Mutations in a nanobody designed against a fungal bromodomain protein

The target is a bromodomain-containing protein from leotiomyceta, possibly just one domain of it.

Target sequence: MRMASVDDLMRSNLEWKNGVKPIDALTVPAIRASGWSPAMDELARQPRHGPNYNQLLHLLNDMQNHASAWPFLIPVNKDDVADYYDVIKEPMDLSTMEVKLEADQYATPEDFTRDAKLVFDNCRKYNNETTPYAKSANKLEKFMWAQIKAIPEWSHLEP

Starting nanobody, numbered sequentially along the chain: QVQLVESGGGLVQAGGSLRLSCAASGFTFSDYINWWYRQAPGKEREWVAAIYGEKDRTWYADSVKGRFTISRDNAKNTVYLQMNSLKPEDTAVYYCNVSRDPYPDSKGAYWGQGTQVTVSA

Computed backbone of the complex, before any changes:
């Protein structure tokens, strides 16, 4: 099991951005309970990325730069959109997907597209189809599949 | 009370540069995402750039990536948009926005009044 690292603390801050309050109590005790030390952190720095990392990183970055990406860049804030988490039980956003990619949680491209579908499906479930949010989800989803079809190793994947 | 005051718009020739500023009061940027949006006449408002968090993570729409740079000065509570290599297609009213989530039109979002940028051929 890998020990908590400075990168894990930074990722905990990103989890706060997912509309879940940073759990300082969980982050700090996890580091202390893990027995983390600088020597262990140095050893854990060796690059260990899955076989799809570079292609998924490219795809994710292209999605984040898309004109329709703006509704999906960070998590919905529970305090500002009060009923969102009553309707949406599996929230997802592009920043959370980036954290998961850096943590090698996408073993296959299908694992990635499953999370991406959450981003788009959640948006269409919460928002009326005529809203700019739902329209953005449609556009970004079409963009993602066009990019996937252009990757020879993944051209067989279907929505 | 959150207040946003935009400045720096104007008339510029294609290929020129402008720097927009948005001075904010009533909050600290570390809890908020700062946005720049723009709206050309007869068009829908579109996202341009965003900056967020203590490490100033940035995002750019593809149409402006490489030409525009969003930045902020936490000591002055001010966000900037440096616009280089301007094109006539960049002509729009530019709006500063501050929010705590990706829904800038949410009840916790604040908008400036906008500043006109006009790029002539």
């Amino acid at each position: 099991m890998r020990m908590a690292s400075v990168d894990d603390l930074m990722r905990s801050n990103l989890e706060w951005k997912n509309g879940v309050k940073p759990i300082d109590a969980l982050t700090v005790p996890a580091i202390r309970a893990s027995g983390w030390s600088p020597a262990m952190d140095e050893l854990a720095r060796q690059p260990r990325h899955g076989p799809n990392y570079n292609q998924l990183l490219h795809l994710l970055n292209d999605m984040q730069n898309h004109a329709s990406a703006w509704p999906f860049l960070i998590p919905v804030n529970k305090d500002d959109v009060a009923d969102y988490y009553d309707v949406i039980k599996e929230p997802m956003d592009l920043s959370t997907m980036e954290v998961k990619l850096e943590a090698d949680q996408y073993a296959t491209p299908e694992d990635f597209t499953r999370d991406a579908k959450l981003v788009f499906d959640n948006c269409r479930k919460y928002n009326n189809e005529t809203t700019p949010y739902a329209k953005s989800a449609n556009k970004l989803e079409k963009f993602m599949w066009a990019q996937i079809k252009a990757i020879p190793e993944w051209s067989h994947l279907e929505p | 009370q959150v207040q946003l005051v935009e400045s720096g718009g104007g008339l510029v020739q294609a290929g020129g540069s402008l720097r927009l500023s948005c001075a904010a009061s009533g909050f600290t940027f570390s809890d908020y995402i700062n946005w720049w949006y723009r709206q050309a006449p007869g068009k829908e408002r579109e996202w341009v750039a965003a900056i967020y968090g203590e490490k100033d993570r940035t995002w750019y729409a593809d149409s402006v990536k490489g030409r525009f740079t969003i930045s902020r000065d936490n000591a002055k509570n001010t966000v900037y948009l440096q616009m280089n290599s301007l094109k006539p297609e960049d002509t729009a009213v530019y709006y500063c926005n501050v929010s705590r989530d990706p829904y800038p039109d949410s009840k916790g979002a604040y908008w400036g009044q906008g500043t006109q940028v006009t790029v002539s051929a």

Every structure described here, and every gain, loss or lack of change, is a computed estimate rather than a measurement.

1. With Y52I and P102Q, the candidate is far less likely to bind than the starting design, by the model. The binder's Tyr52 (CDR2) and Pro102 (CDR3) both rest against target Ile74, and the proline also meets Pro71 and Val76. The candidate has no reliable pose. Glutamine plausibly suits this nonpolar loop poorly, though either mutation could be responsible.

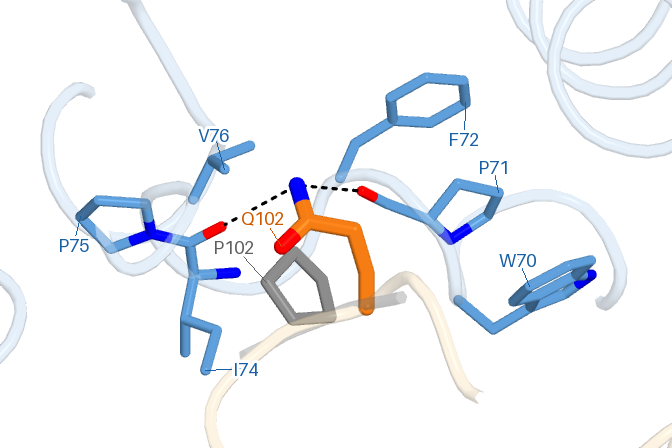
P102Q near target Pro71, Ile74 and Val76, with the old side chain gray, the new one orange and target residues blue. In every panel, a dashed line is a polar contact in that particular model; the description keeps to bonds found in a majority of the models.

2. I33L and D101R together make predicted binding much less likely. Binder Ile33 (CDR1) lies against target Ile74, while binder Asp101 (CDR3) touches target Val76 and Asn77, close to the like-charged Asp80. Arginine would remove that repulsion, yet the model cannot place the candidate. Its bulk, or leucine's different branching, may spoil the fit.

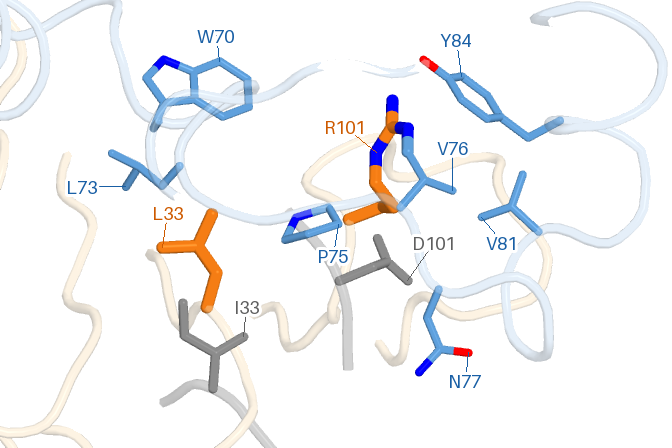
D101R and I33L among target Leu73, Val76, Asn77 and Val81.

3. R100K and D101T, both in CDR3, leave the candidate less likely to bind, by the model. Binder Arg100 forms a salt bridge with target Asp80 and a backbone hydrogen bond to Asn77, whereas lysine only grazes them. Binder Thr101 meets target Val81 in place of Val76 and Asn77. The pose shifts, gaining some contacts but pulling binder Trp35 and Trp47 off target Leu73. Positive charge alone does not preserve the salt bridge here.

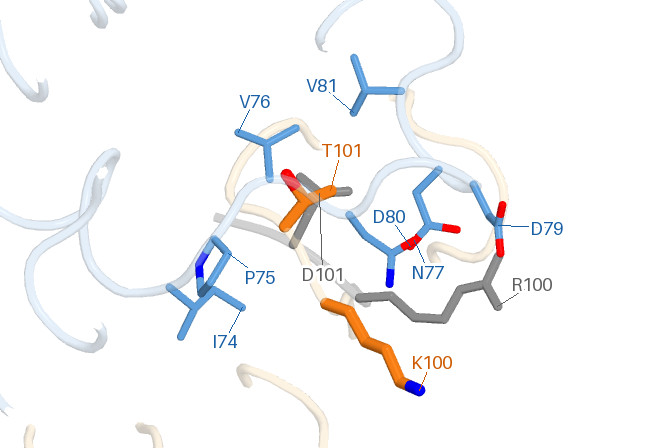
R100K and D101T beside target Asn77, Asp80 and Val81.

4. For K55S with D105G, the modelled chance of binding falls sharply, and no dependable pose emerges. Binder Lys55 (CDR2) has no lasting target contact and Asp105 (CDR3) only brushes target Tyr133, so contacts do not explain the loss. Altered loop shape is one possibility.

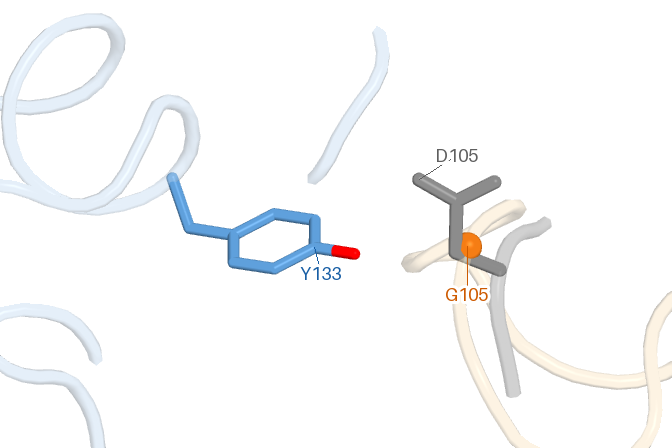
D105G near target Tyr133.

5. The candidate carrying F29I and Y52I is far less likely to bind, by the model, and lacks a credible pose. Binder Phe29 (CDR1) makes no regular target contact, but Tyr52 leans on target Ile74. Both candidates with Y52I fare badly, suggesting that an aromatic ring matters there, although neither isolates it.

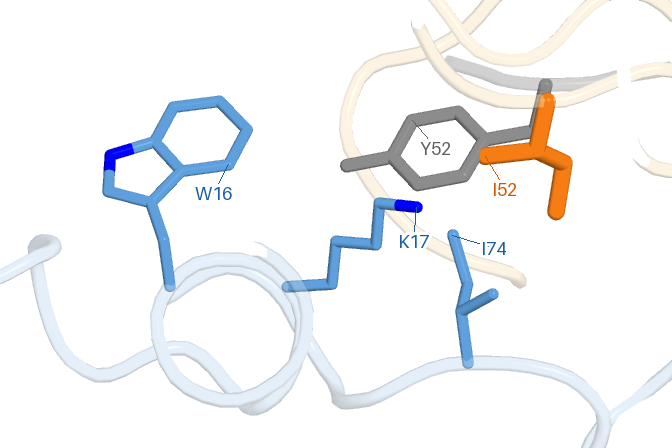
Y52I with target Trp16, Lys17 and Ile74.

6. Pairing G53M with D105I greatly lowers the predicted likelihood of binding and leaves the pose unresolved. Binder Gly53 (CDR2) has no stable contact and Asp105 just skims target Tyr133, so the interface offers little explanation. Methionine may not fit a turn shaped around glycine, or CDR3 may depend on its aspartate.

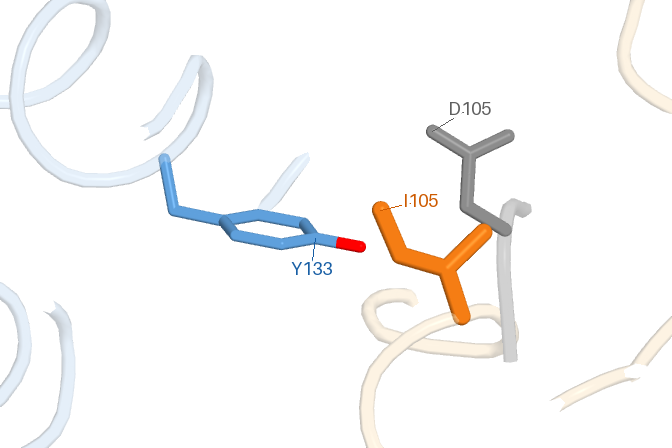
D105I near target Tyr133.

7. D31V and G108N yield a candidate that the model finds much less likely to bind. Binder Asp31 (CDR1) makes no persistent contact, and Gly108 (CDR3) is only lightly in touch with target Asp80. With no trustworthy new pose, the cause remains open.

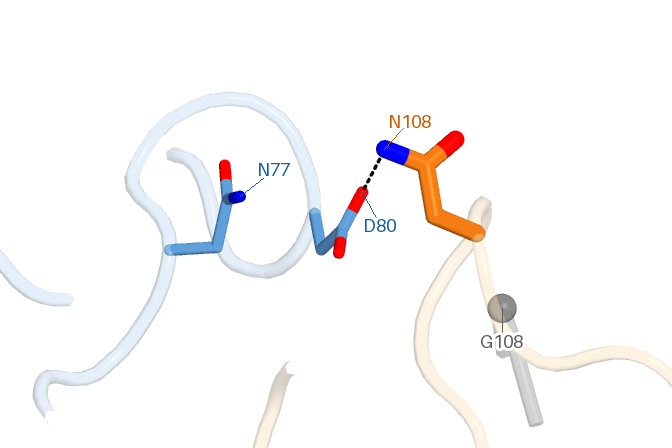
G108N beside target Asn77 and Asp80.

8. With P102K and Y103S in CDR3, predicted binding becomes far less likely, and no convincing pose remains. Binder Pro102 fits against target Pro71, Ile74 and Val76. Binder Tyr103 packs with the target's helical Tyr126 and Tyr133 and hydrogen-bonds to Asn127. Lysine would bring charge to a nonpolar patch, and serine offers neither the ring nor the reach of tyrosine.

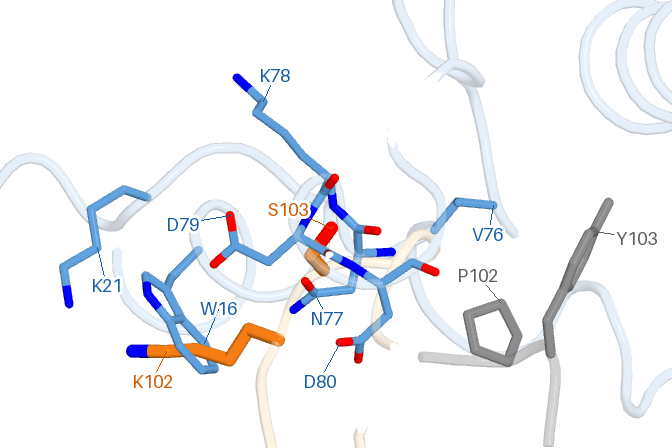
P102K and Y103S with target Val76, Asn77 and Asp80.

9. Combining W35I and Y52W makes the candidate far more likely to bind, by the model, and it becomes the best design so far. Binder Ile35 (CDR1) gives up the tryptophan's contacts with target Trp70 and Leu73. Binder Trp52, however, extends from target Ile74 to Pro75 and Ser95, and the binder's framework Trp47 gains hydrogen bonds to the backbone of target His66 and Ala67. The broader ring at 52 is a plausible contributor, but the mutations are not separated.

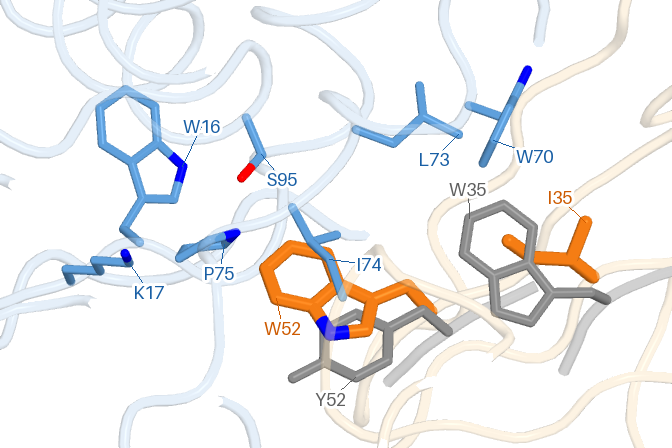
W35I and Y52W with target Trp70, Leu73, Ile74, Pro75 and Ser95.

10. Adding F29V and the reversion I35W gives a candidate much less likely to bind than the best design so far, by the model. Binder Trp35 regains target Trp70, but Trp47 loses both hydrogen bonds to the target backbone and Trp52 slips off target Pro75. Binder position 29 has no settled contact with either side chain, so any harm from valine is probably indirect, perhaps through weaker support of CDR1.

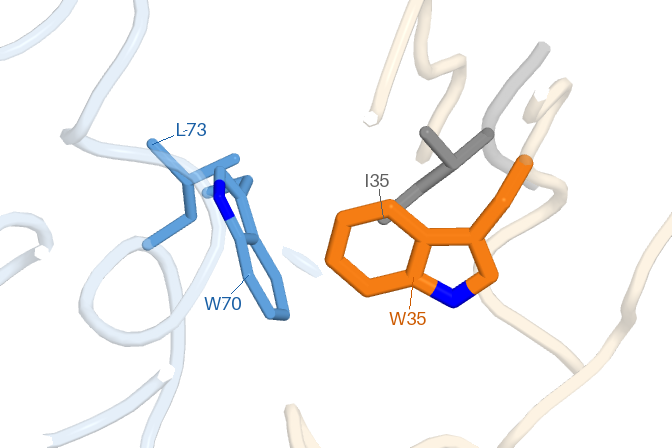
I35W beside target Trp70 and Leu73.

11. D101N and G108N raise the modelled likelihood of binding, and both are carried into the new best design so far. Binder Asn101 keeps target Val76 while removing a negative charge near Asp80. Binder Asn108 hydrogen-bonds to that aspartate, and Arg100 packs against it. Neutral amides seem to suit this acidic spot. G108N also appears in candidate 7, so its effect evidently depends on the other residues present.

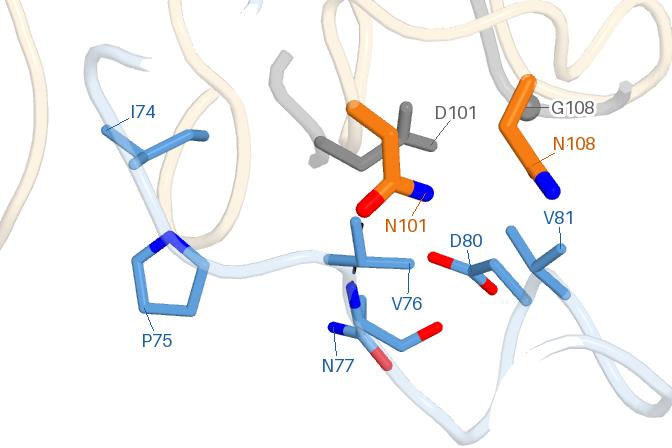
D101N and G108N near target Val76, Asn77 and Asp80.

12. Under I35W and W52L, the candidate is far less likely to bind, by the model. Binder Leu52 keeps target Ile74 but no longer reaches Pro75. Binder Trp35 touches target Trp70, while Trp47 loses target Asn65 and its hydrogen bonds to the His66 and Ala67 backbone. The result fits a preference for a broad ring at 52, without isolating it.

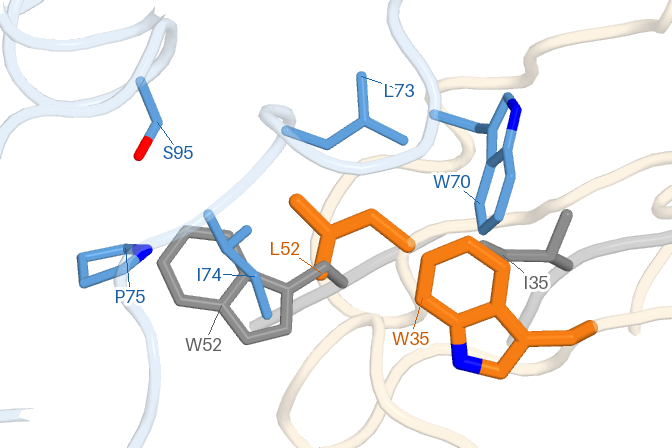
I35W and W52L with target Trp70, Ile74 and Pro75.

13. R57H and W59L, both in CDR2, sharply reduce the predicted chance of binding, and the model settles on no pose. Binder Arg57 forms a salt bridge with the target's helical Glu98, and binder Trp59 spans target Gln64, Leu73, Ile74 and Ser95. Histidine is shorter than arginine and usually neutral, and leucine covers less surface than tryptophan, so both anchors are probably weakened.

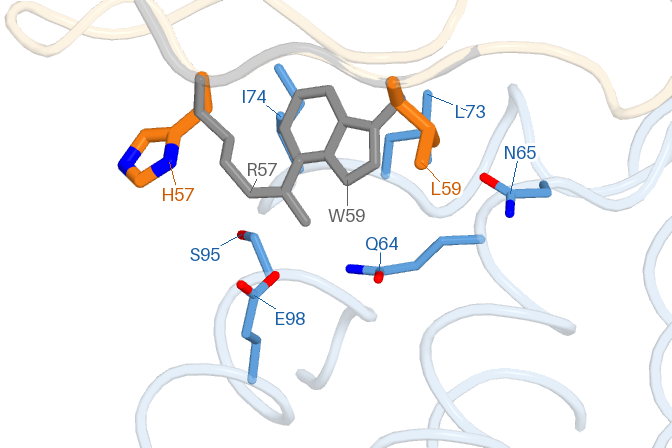
R57H and W59L near target Gln64, Leu73, Ile74 and Glu98.

14. With P104A and N108E, the candidate is about as likely to bind as the best design so far, by the model, and neither mutation is kept. Binder Pro104 rests on target Tyr133, whereas alanine meets Tyr126 and hydrogen-bonds to Tyr133 through the backbone. At binder position 108, the bond to target Asp80 becomes a backbone one. Binder Ser106 and Lys107 also gain hydrogen bonds to Asp80, yet the added bonds bring no net benefit.

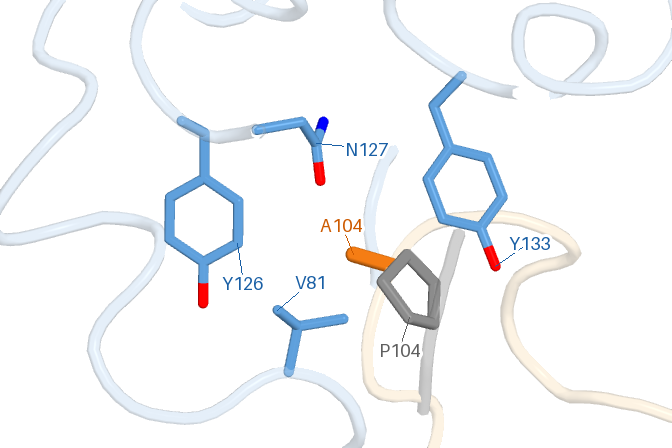
P104A beside target Tyr126 and Tyr133.

15. I35W with K55R is more likely to bind, by the model, and becomes the best design so far. Binder Trp35 now covers target Trp70, Leu73 and Ile74, and binder Asn101 and Tyr103 gain target Val81, although Trp47 again loses its hydrogen bonds to the target backbone. Binder Arg55, like the lysine, makes no lasting contact. Since I35W also occurs in candidates 10 and 12, their losses may owe more to F29V and W52L.

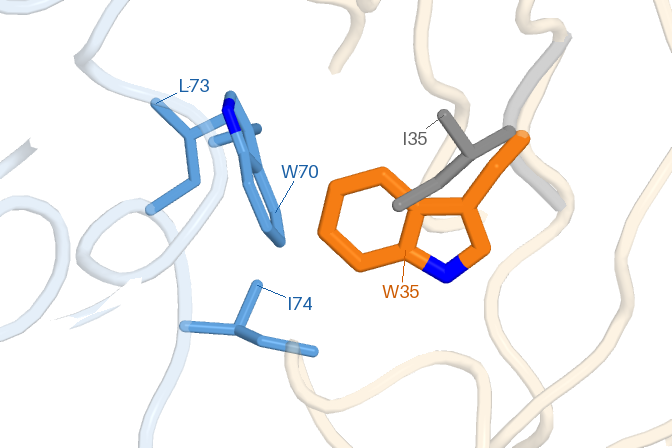
I35W against target Trp70, Leu73 and Ile74.

16. After D56R and Y103V, the model rates binding far less likely and finds no reliable pose. Binder Asp56 (CDR2) has no regular contact, whereas Tyr103 sits among target Val81, Tyr126 and Tyr133 and hydrogen-bonds to Asn127. Valine is too short and lacks the hydroxyl, a probable cause, though the charge reversal at 56 may contribute.

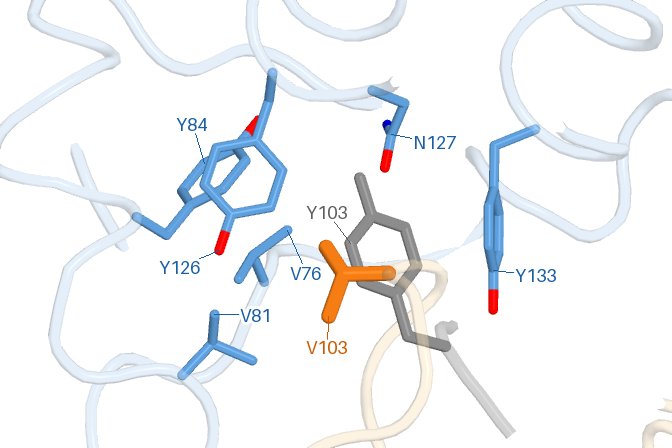
Y103V among target Val81, Tyr126, Asn127 and Tyr133.

17. The candidate with R57H and S106N is much less likely to bind, by the model, and its pose is uncertain. Binder Arg57 links target Gln64 and Glu98 through a hydrogen bond and a salt bridge, while binder Ser106 (CDR3) only grazes target Asp80 and Val81. Together with candidate 13, this points toward the loss of arginine, although R57H is never tested alone.

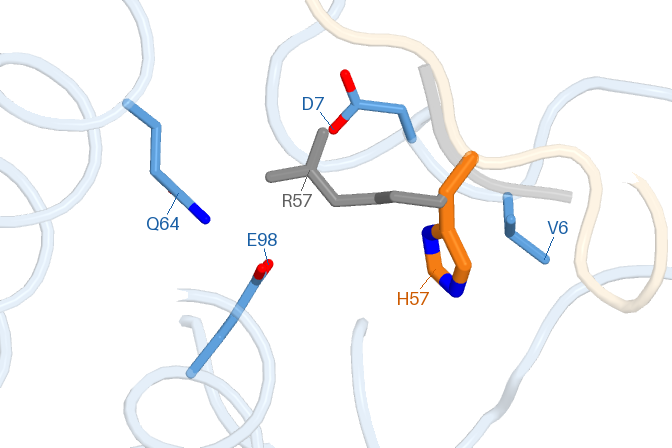
R57H with target Gln64 and Glu98.

The best design overall is candidate 15, which differs from the start by Y52W, K55R, D101N and G108N, with Trp35 restored. By the model, it is far more likely to bind than the starting nanobody, and its interface is confidently predicted.

Final sequence: QVQLVESGGGLVQAGGSLRLSCAASGFTFSDYINWWYRQAPGKEREWVAAIWGERDRTWYADSVKGRFTISRDNAKNTVYLQMNSLKPEDTAVYYCNVSRNPYPDSKNAYWGQGTQVTVSA

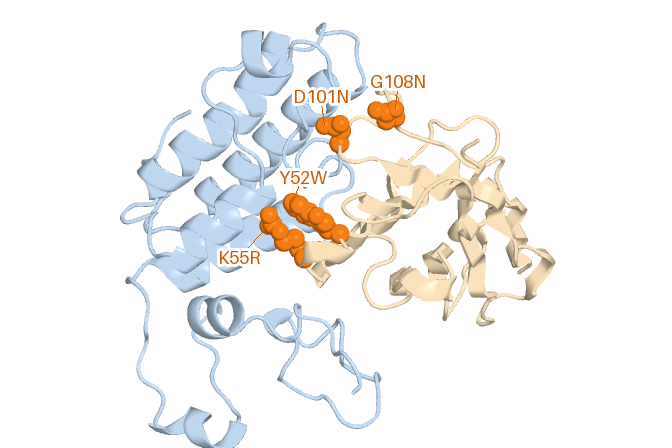
The final complex, with the target pale blue, the binder pale orange and side chains that differ from the start as orange spheres.

The predictions favor broad nonpolar cover of the target loop from Trp70 to Val76, supplied by the binder's tryptophans at 35, 47, 52 and 59, with Ile33 and Pro102. Position 35 can also be isoleucine when Trp52 is present. They favor tyrosine at binder position 103, reaching target Tyr126, Asn127 and Tyr133, and arginines at 57 and 100, pairing with target Glu98 and Asp80. Near Asp80, the binder does well with neutral asparagines at 101 and 108, though 108 also tolerates glutamate alongside Ala104.

They disfavor smaller, nonaromatic side chains at binder positions 52, 59 and 103, polar replacements for Pro102, and shorter substitutes for those two arginines. Binder residues with little target contact, such as Phe29, Gly53 and Asp105, are not necessarily safe to change. Because every candidate carries two mutations, each of these preferences remains an inference.